Substitutions in a minibinder against an Acidihalobacter HMA domain

An arginine, offering both a positive charge and a long hydrocarbon stem, stood out on the target's β-sheet near an alanine, an isoleucine and a lysine. The target was an HMA domain-containing protein from Acidihalobacter, possibly a single domain of it, and the binder was a helical miniprotein of 82 residues. Nothing was measured experimentally; all structures and binding effects were computational predictions.

Target sequence: MQSFELQIGSMHCNGCALRLEQMLKRVSGVSAVKVSYQDGQARLIIDPDATSPEKLVALVTDAGFTAKTTLEGRRHDEHRT

Starting binder: SLIRYLAYAVYYLFREGKASEEQIESIVRFLRRAIRRESGGSEEEYERLLDEFMHIIHELAEKADERTAELLKEVLFRLYAR

Co-folded model of the target and the binder:
């Protein structure tokens, strides 16, 4: 499992954060998620074989929010393998 | 197994009382050390044991009240961080 965080923009209320949390929770490969309206942030634990931070950013963007990864908790090689 | 014992111990600790930030930090440090020791120094085994712990915590969180489930999830986030 891999952990990472997303910076989330355009959340207008706590209800939006809860709805986004439920959406992400259903995605295959997402083992844990917490969306904080106050912090504008999502914390996630994923199976990197089933999904990716990039796929989740795309899903959040498709839902009408802005999203970008923070690199915290991400494993990263200089060359992709 | 040690992993199941640890998961239940954390669950009951949170269910019986409120956990301070200091208590959560101590629990996470203790869990990380205990699971690391059980792994025998293998990173692959450590990750497998951590995933086993998470699976059991998810089962317990389904039964827990909302506050206890949130504390269990916070422990998971801290264990998987770095």
């Amino acid at each position: 499992m891999q952990s990472f965080e997303l910076q989330i923009g355009s959340m207008h209320c706590n209800g939006c954060a809860l709805r986004l949390e439920q959406m992400l929770k259903r995605v295959s490969g997402v083992s844990a998620v917490k969306v904080s309206y106050q912090d504008g942030q999502a914390r996630l634990i994923i199976d990197p074989d089933a999904t990716s931070p990039e796929k989740l950013v795309a899903l959040v963007t498709d839902a009408g929010f802005t999203a970008k990864t923070t690199l915290e908790g991400r494993r990263h090689d200089e060359h992709r393998t | 197994s040690l992993i199941r014992y640890l998961a239940y111990a954390v669950y009951y600790l949170f269910r019986e009382g409120k956990a301070s930030e200091e208590q959560i930090e101590s629990i996470v440090r203790f869990l990380r050390r205990a699971i690391r020791r059980e792994s025998g120094g293998s990173e692959e085994e450590y990750e497998r044991l951590l995933d086993e712990f998470m699976h059991i915590i998810h089962e317990l969180a389904e039964k827990a009240d909302e506050r206890t489930a949130e504390l269990l999830k916070e422990v998971l986030f801290r264990l998987y961080a770095r």

At the start, binder F77 on helix 4 lay across two target strands, A32 to K34 and R43 to I45. On the same helix, E70, K73 and E74 formed salt bridges with target K34, E21 and R43, respectively, and Y80 reached the target's N-terminus. Binder M54 and H58, on helix 3, met target S31. Each candidate was made from and compared with the best design so far, called the parent.

The first candidate was E47Q + F77L + Y80W. Binder E47, on helix 3, had no lasting target contact, F77 covered the strands, and Y80 touched target M1, S3 and I45. The predicted affinity was severely compromised. No reliable pose emerged, and the blame could not be divided among the substitutions.

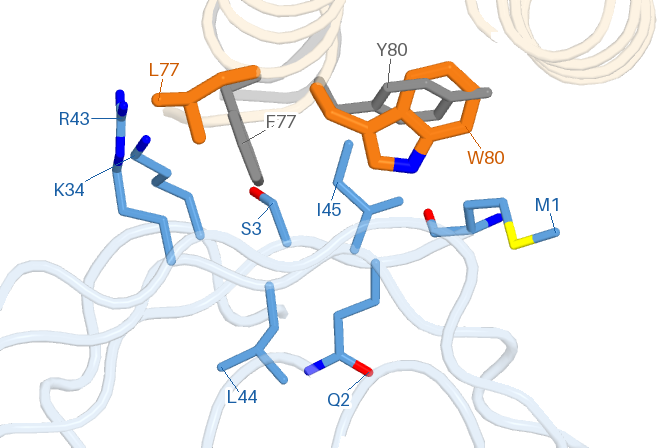
Binder F77L + Y80W laid onto the parent's pose near target M1, S3, K34, R43 and I45, with old side chains gray, new ones orange and target residues blue. The close-ups each come from a single predicted structure, whose polar contacts are dashed; some don't hold up in repeat predictions, and the text doesn't count them.

F77Y added a hydroxyl to the binder ring that spanned target A32 to K34 and R43 to I45. It was a large predicted loss for binding. The binder could not be placed with confidence; perhaps the hydroxyl was costly to bury there.

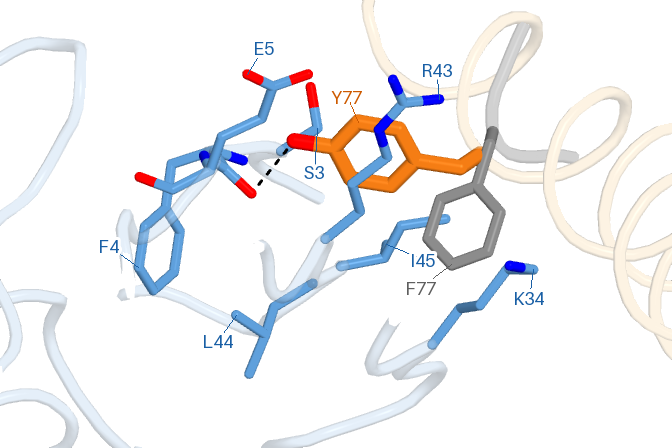
Binder F77Y with target S3 to E5, K34 and R43 to I45.

H58L replaced the helix 3 histidine that rested on target S31 and hydrogen-bonded to its backbone. In the model, this form performed better than the parent, and it was carried forward. Leucine still touched S31 without the hydrogen bond. The pose shifted, bringing binder D51 against target M1 and binder E70 near the like-charged target E21. A nonpolar contact apparently sufficed here, and leucine may also have steadied the helix.

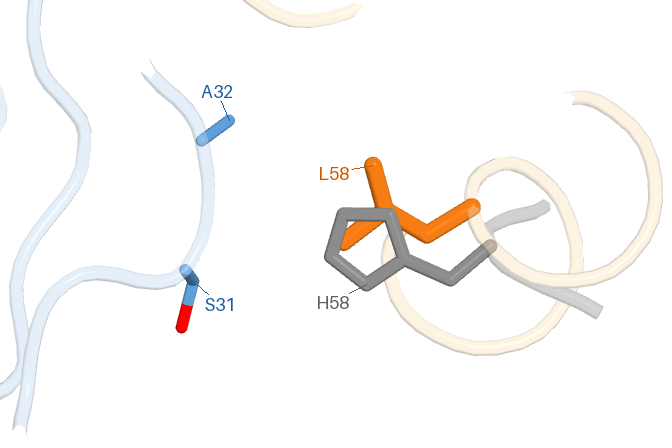
Binder H58L with target S31 and A32.

F77E put a carboxylate in place of the binder ring lying across the target strands. Binding was expected to be much weaker than the parent's. No dependable pose was found. Despite the nearby target K34 and R43, this spot probably needed nonpolar cover more than an opposite charge.

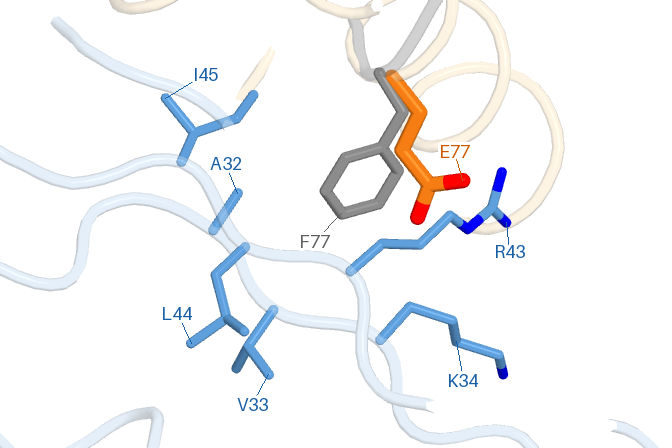
Binder F77E laid onto the parent's pose, with target A32 to K34 and R43 to I45.

L76W enlarged a helix 4 residue that only grazed target I45. The model estimated that it greatly diminished binding. The arrangement of the complex became uncertain, possibly because the indole had too little room.

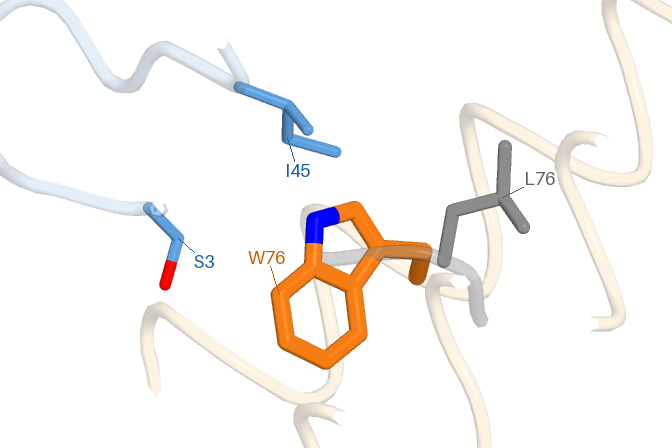
Binder L76W with target S3 and I45.

Next came A9V + K73M + F77M. Binder A9, on helix 1, had no regular target partner, K73 now sat near the like-charged target K25, and F77 still covered the strands. After these substitutions the predicted affinity was higher, and the candidate became the parent.

The pose shifted again. Binder M73 took over the patch that F77 had covered, while M77 moved onto target S3, F4 and R43, its backbone hydrogen-bonding to S3. Binder M54 traded target M1 for I45, binder L58 reached target A32, and binder E66 paired with target K34. Binder D51 left target M1, and binder E70 moved away from target E21. A nonpolar residue 73 plausibly allowed this new seating, although no substitution was tested alone.

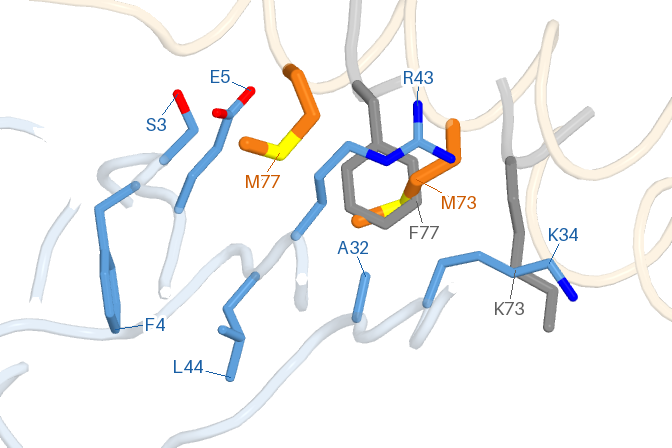
Binder K73M + F77M with target S3, F4, A32, K34 and R43.

E62R reversed the charge of a helix 3 residue that formed a salt bridge with target K25. The computed affinity was badly compromised. Binder R62 found no lasting partner, and the bridge from binder E66 to target K34 also disappeared. Replacing attraction to a lysine with repulsion was the likely cause.

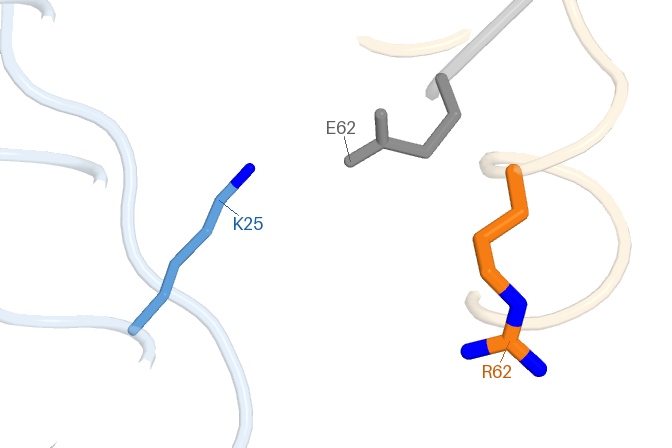
Binder E62R with target K25.

Y80L removed the binder ring that lay on target M1 and I45, at a residue sharing a backbone-to-backbone hydrogen bond with target S3. This was a heavy loss for modelled binding. No trustworthy pose remained. Leucine may have been too small to hold the end of helix 4 against the target.

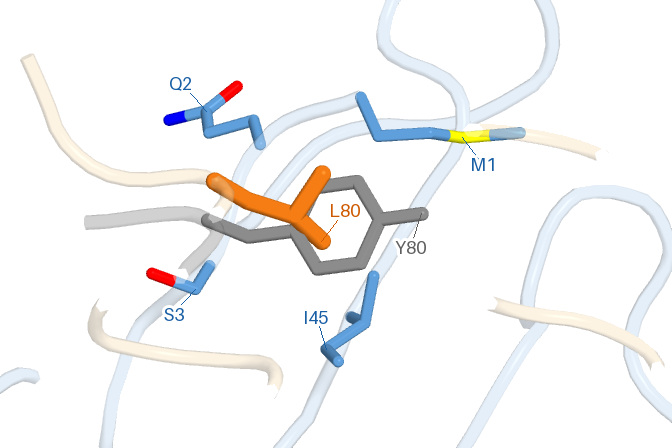
Binder Y80L with target M1 to S3 and I45.

E66K + E74D + L76F altered helix 4, where E66 paired with target K34, E74 paired with target R43, and L76 leaned on target I45. This form was predicted to perform far worse than the parent. Its placement was unresolved. Charge reversal, a shorter acid and added bulk could each have contributed.

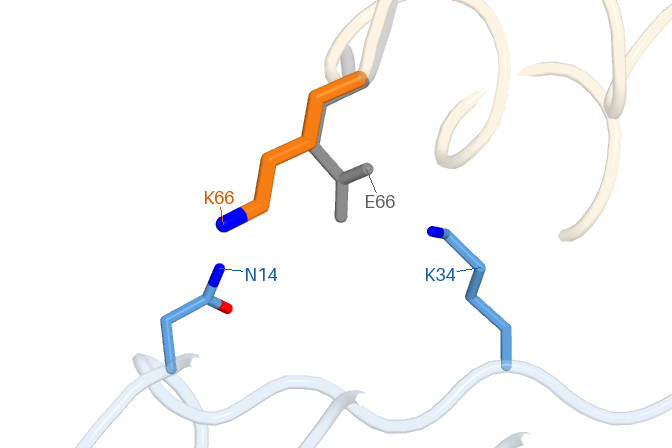
Binder E66K laid onto the parent's pose, with target N14 and K34.

M73F exchanged the binder methionine covering target A32 to K34 and R43 to I45 for a ring. Binding was expected to be stronger than the parent's, and the substitution was kept. F73 held target A32 to K34 and R43, though no longer L44 or I45. Binder E70 gained packing against target K34 and a salt bridge with target R43, and binder Y80 settled onto target S3. A flat, rigid ring probably fitted well over the small alanine and the lysine and arginine stems.

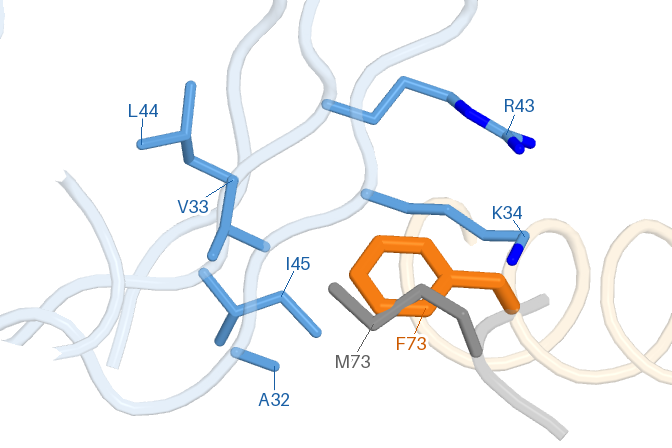
Binder M73F with target A32 to K34 and R43 to I45.

E70N neutralized the binder glutamate that touched target K34 and paired with target R43. The model estimated that binding was essentially unchanged, so the parent stayed. Binder N70 hydrogen-bonded to R43, which seemed to compensate for the salt bridge.

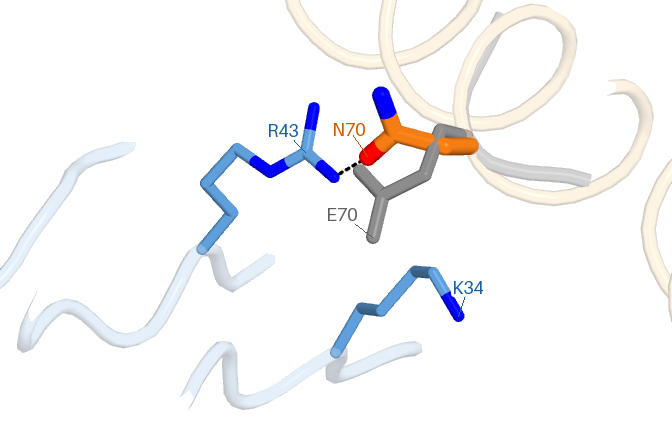
Binder E70N with target K34 and R43.

L72I + F73P + M77P changed the middle of helix 4. Binder L72 had no persistent target contact, F73 covered the patch around target A32, and M77 met target S3, F4 and R43. Afterward the predicted affinity was far lower. No credible pose was obtained. Proline lacks the backbone hydrogen that a helix relies on, so the prolines probably distorted this one, although the effects were not separated.

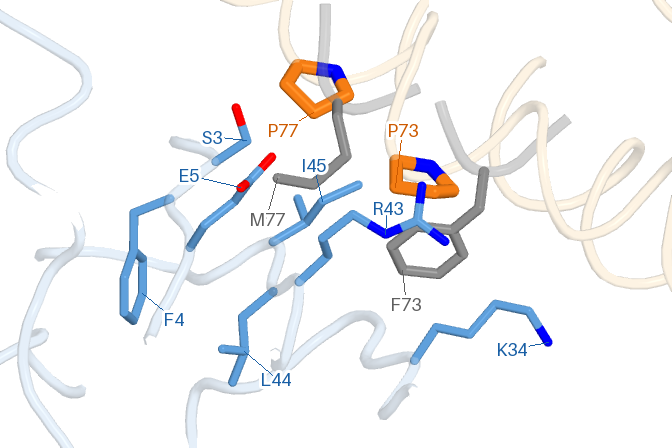
Binder F73P + M77P laid onto the parent's pose, with target S3, F4, K34, R43 and I45.

F73Y added a hydroxyl to the binder ring on target A32 to K34 and R43. The modelled affinity was sharply compromised. Y73 gained a hydrogen bond to the backbone of target V33 but lost contact with target R43, whose salt bridge with binder E70 also broke. Accommodating the hydroxyl may have drawn the ring away from the arginine.

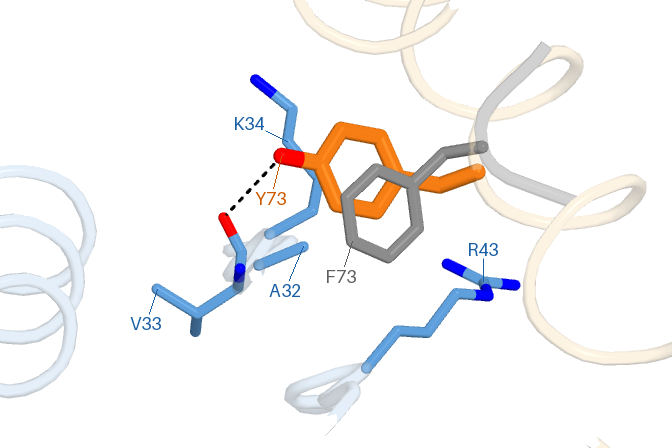
Binder F73Y with target A32 to K34 and R43.

E25H + E70L + E74M replaced three binder glutamates. E25, on helix 2, had no consistent target contact, while E70 and E74 both paired with target R43. The combination was a major predicted loss for binding. Binder L70 only brushed target K34 and R43, and H25 and M74 held no target partner. Losing the salt bridges together was a plausible explanation.

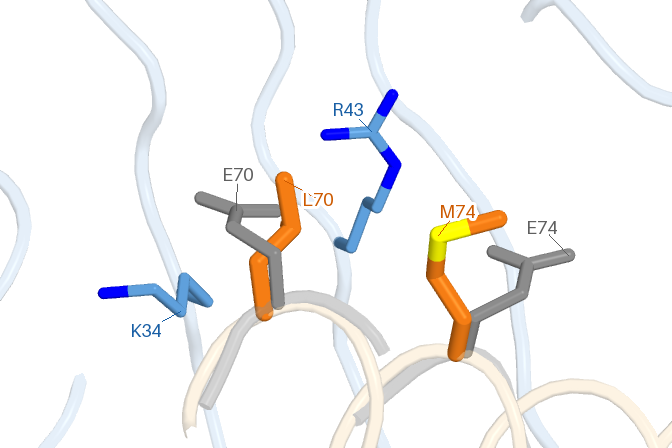
Binder E70L + E74M with target K34 and R43.

F73L put a smaller, branched side chain where the binder ring met target A32 to K34 and R43. In the prediction, this form performed much worse than the parent. L73 scarcely reached A32. Binder L58 slid from target A32 to S31, binder M77 replaced M54 on target I45, and binder E70 lost its salt bridge. Since methionine had covered this patch, reach and shape seemed to matter as well as nonpolar character.

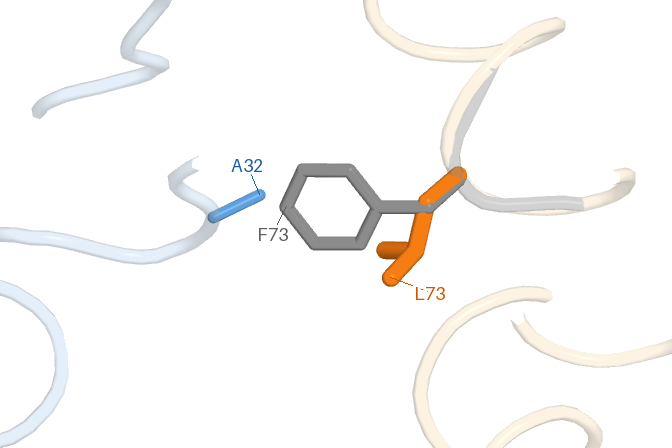
Binder F73L with target A32, the parent laid onto the candidate's pose.

Y80W, now alone, enlarged the binder ring that touched target M1, Q2, S3 and I45. Binding was expected to be weaker than the parent's. W80 kept the other contacts but lost both the packing and the backbone hydrogen bond with S3. The larger ring may have held the two backbones apart.

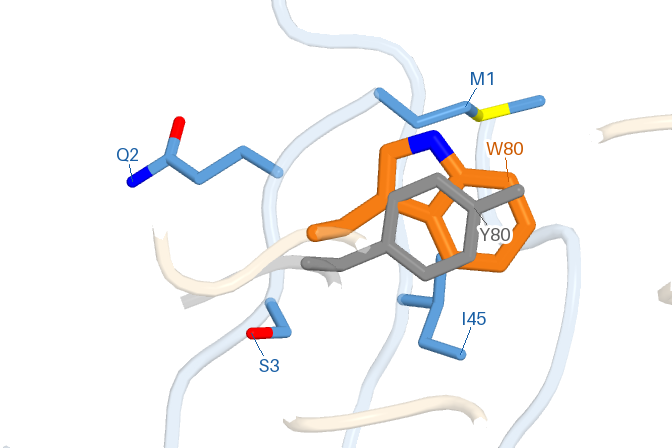
Binder Y80W with target M1 to S3 and I45.

E74Q + M77N + R82F altered the binder's C-terminal region. E74 paired with target R43, M77 lay on target S3, F4 and R43, and the terminal R82 skimmed target Q2. After these substitutions the computed affinity was much lower. With no well-defined pose the cause stayed open, though losing charge and nonpolar cover around R43 could have contributed.

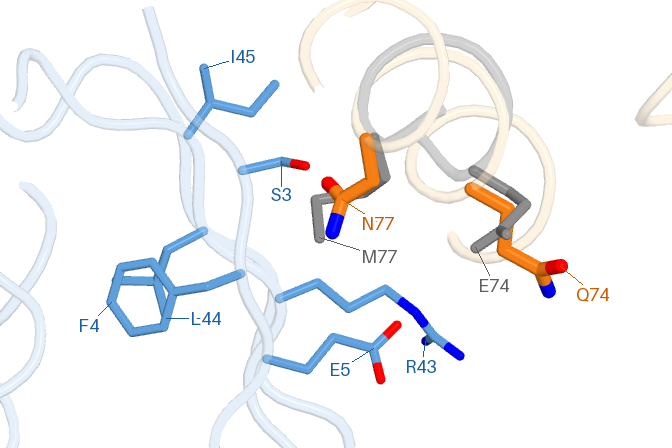
Binder E74Q + M77N with target S3 to E5 and R43 to I45.

E70A trimmed the binder glutamate that lay against target K34 and paired with target R43. The model estimated that it diminished binding. Binder A70 hardly reached R43, and binder E66 lost its bridge to K34. Set beside E70N, this suggested that position 70 needed a polar partner for the arginine, though not necessarily a charged one.

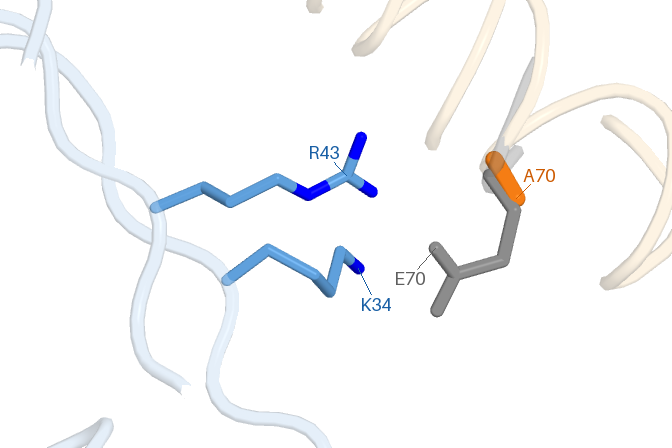
Binder E70A with target K34 and R43.

The best design overall was the M73F candidate, which carried A9V + H58L + K73F + F77M relative to the start. It was predicted to bind far better than the starting binder, with a confidently modelled interface.

Final binder: SLIRYLAYVVYYLFREGKASEEQIESIVRFLRRAIRRESGGSEEEYERLLDEFMHIILELAEKADERTAELLFEVLMRLYAR

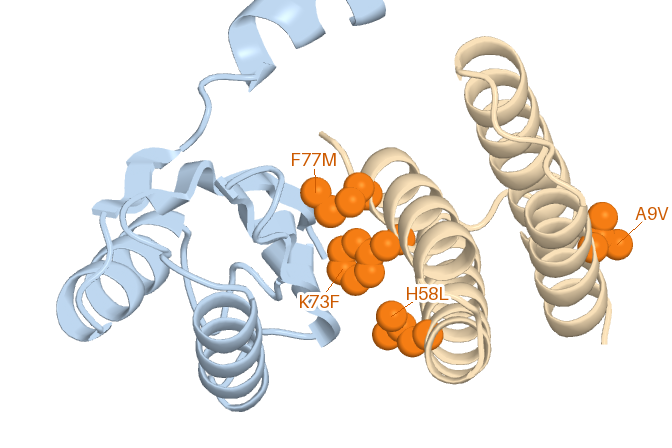
The whole final complex, with the target pale blue, the binder pale orange and side chains that differ from the start as orange spheres.

The predictions favored an unbroken helix laying nonpolar side chains across the target's strands. Binder position 73 did best with phenylalanine, over target A32 to K34 and R43. Methionine at binder 77 suited target S3 and F4 in that pose, and tyrosine at binder 80 covered the target's N-terminus while keeping a backbone hydrogen bond to S3. Binder M54, L58 and L76 added nonpolar support around target S31, A32 and I45.

At the rim, the predictions favored partners for the target's basic residues: binder E66 for target K34, and binder E74 with glutamate or asparagine at 70 for target R43. They disfavored arginine in place of binder E62, alanine at 70, tyrosine or leucine at 73, tryptophan at 76, leucine or tryptophan at 80, and probably prolines within helix 4. Whichever binder position covered the central patch, they disfavored adding a hydroxyl to its ring.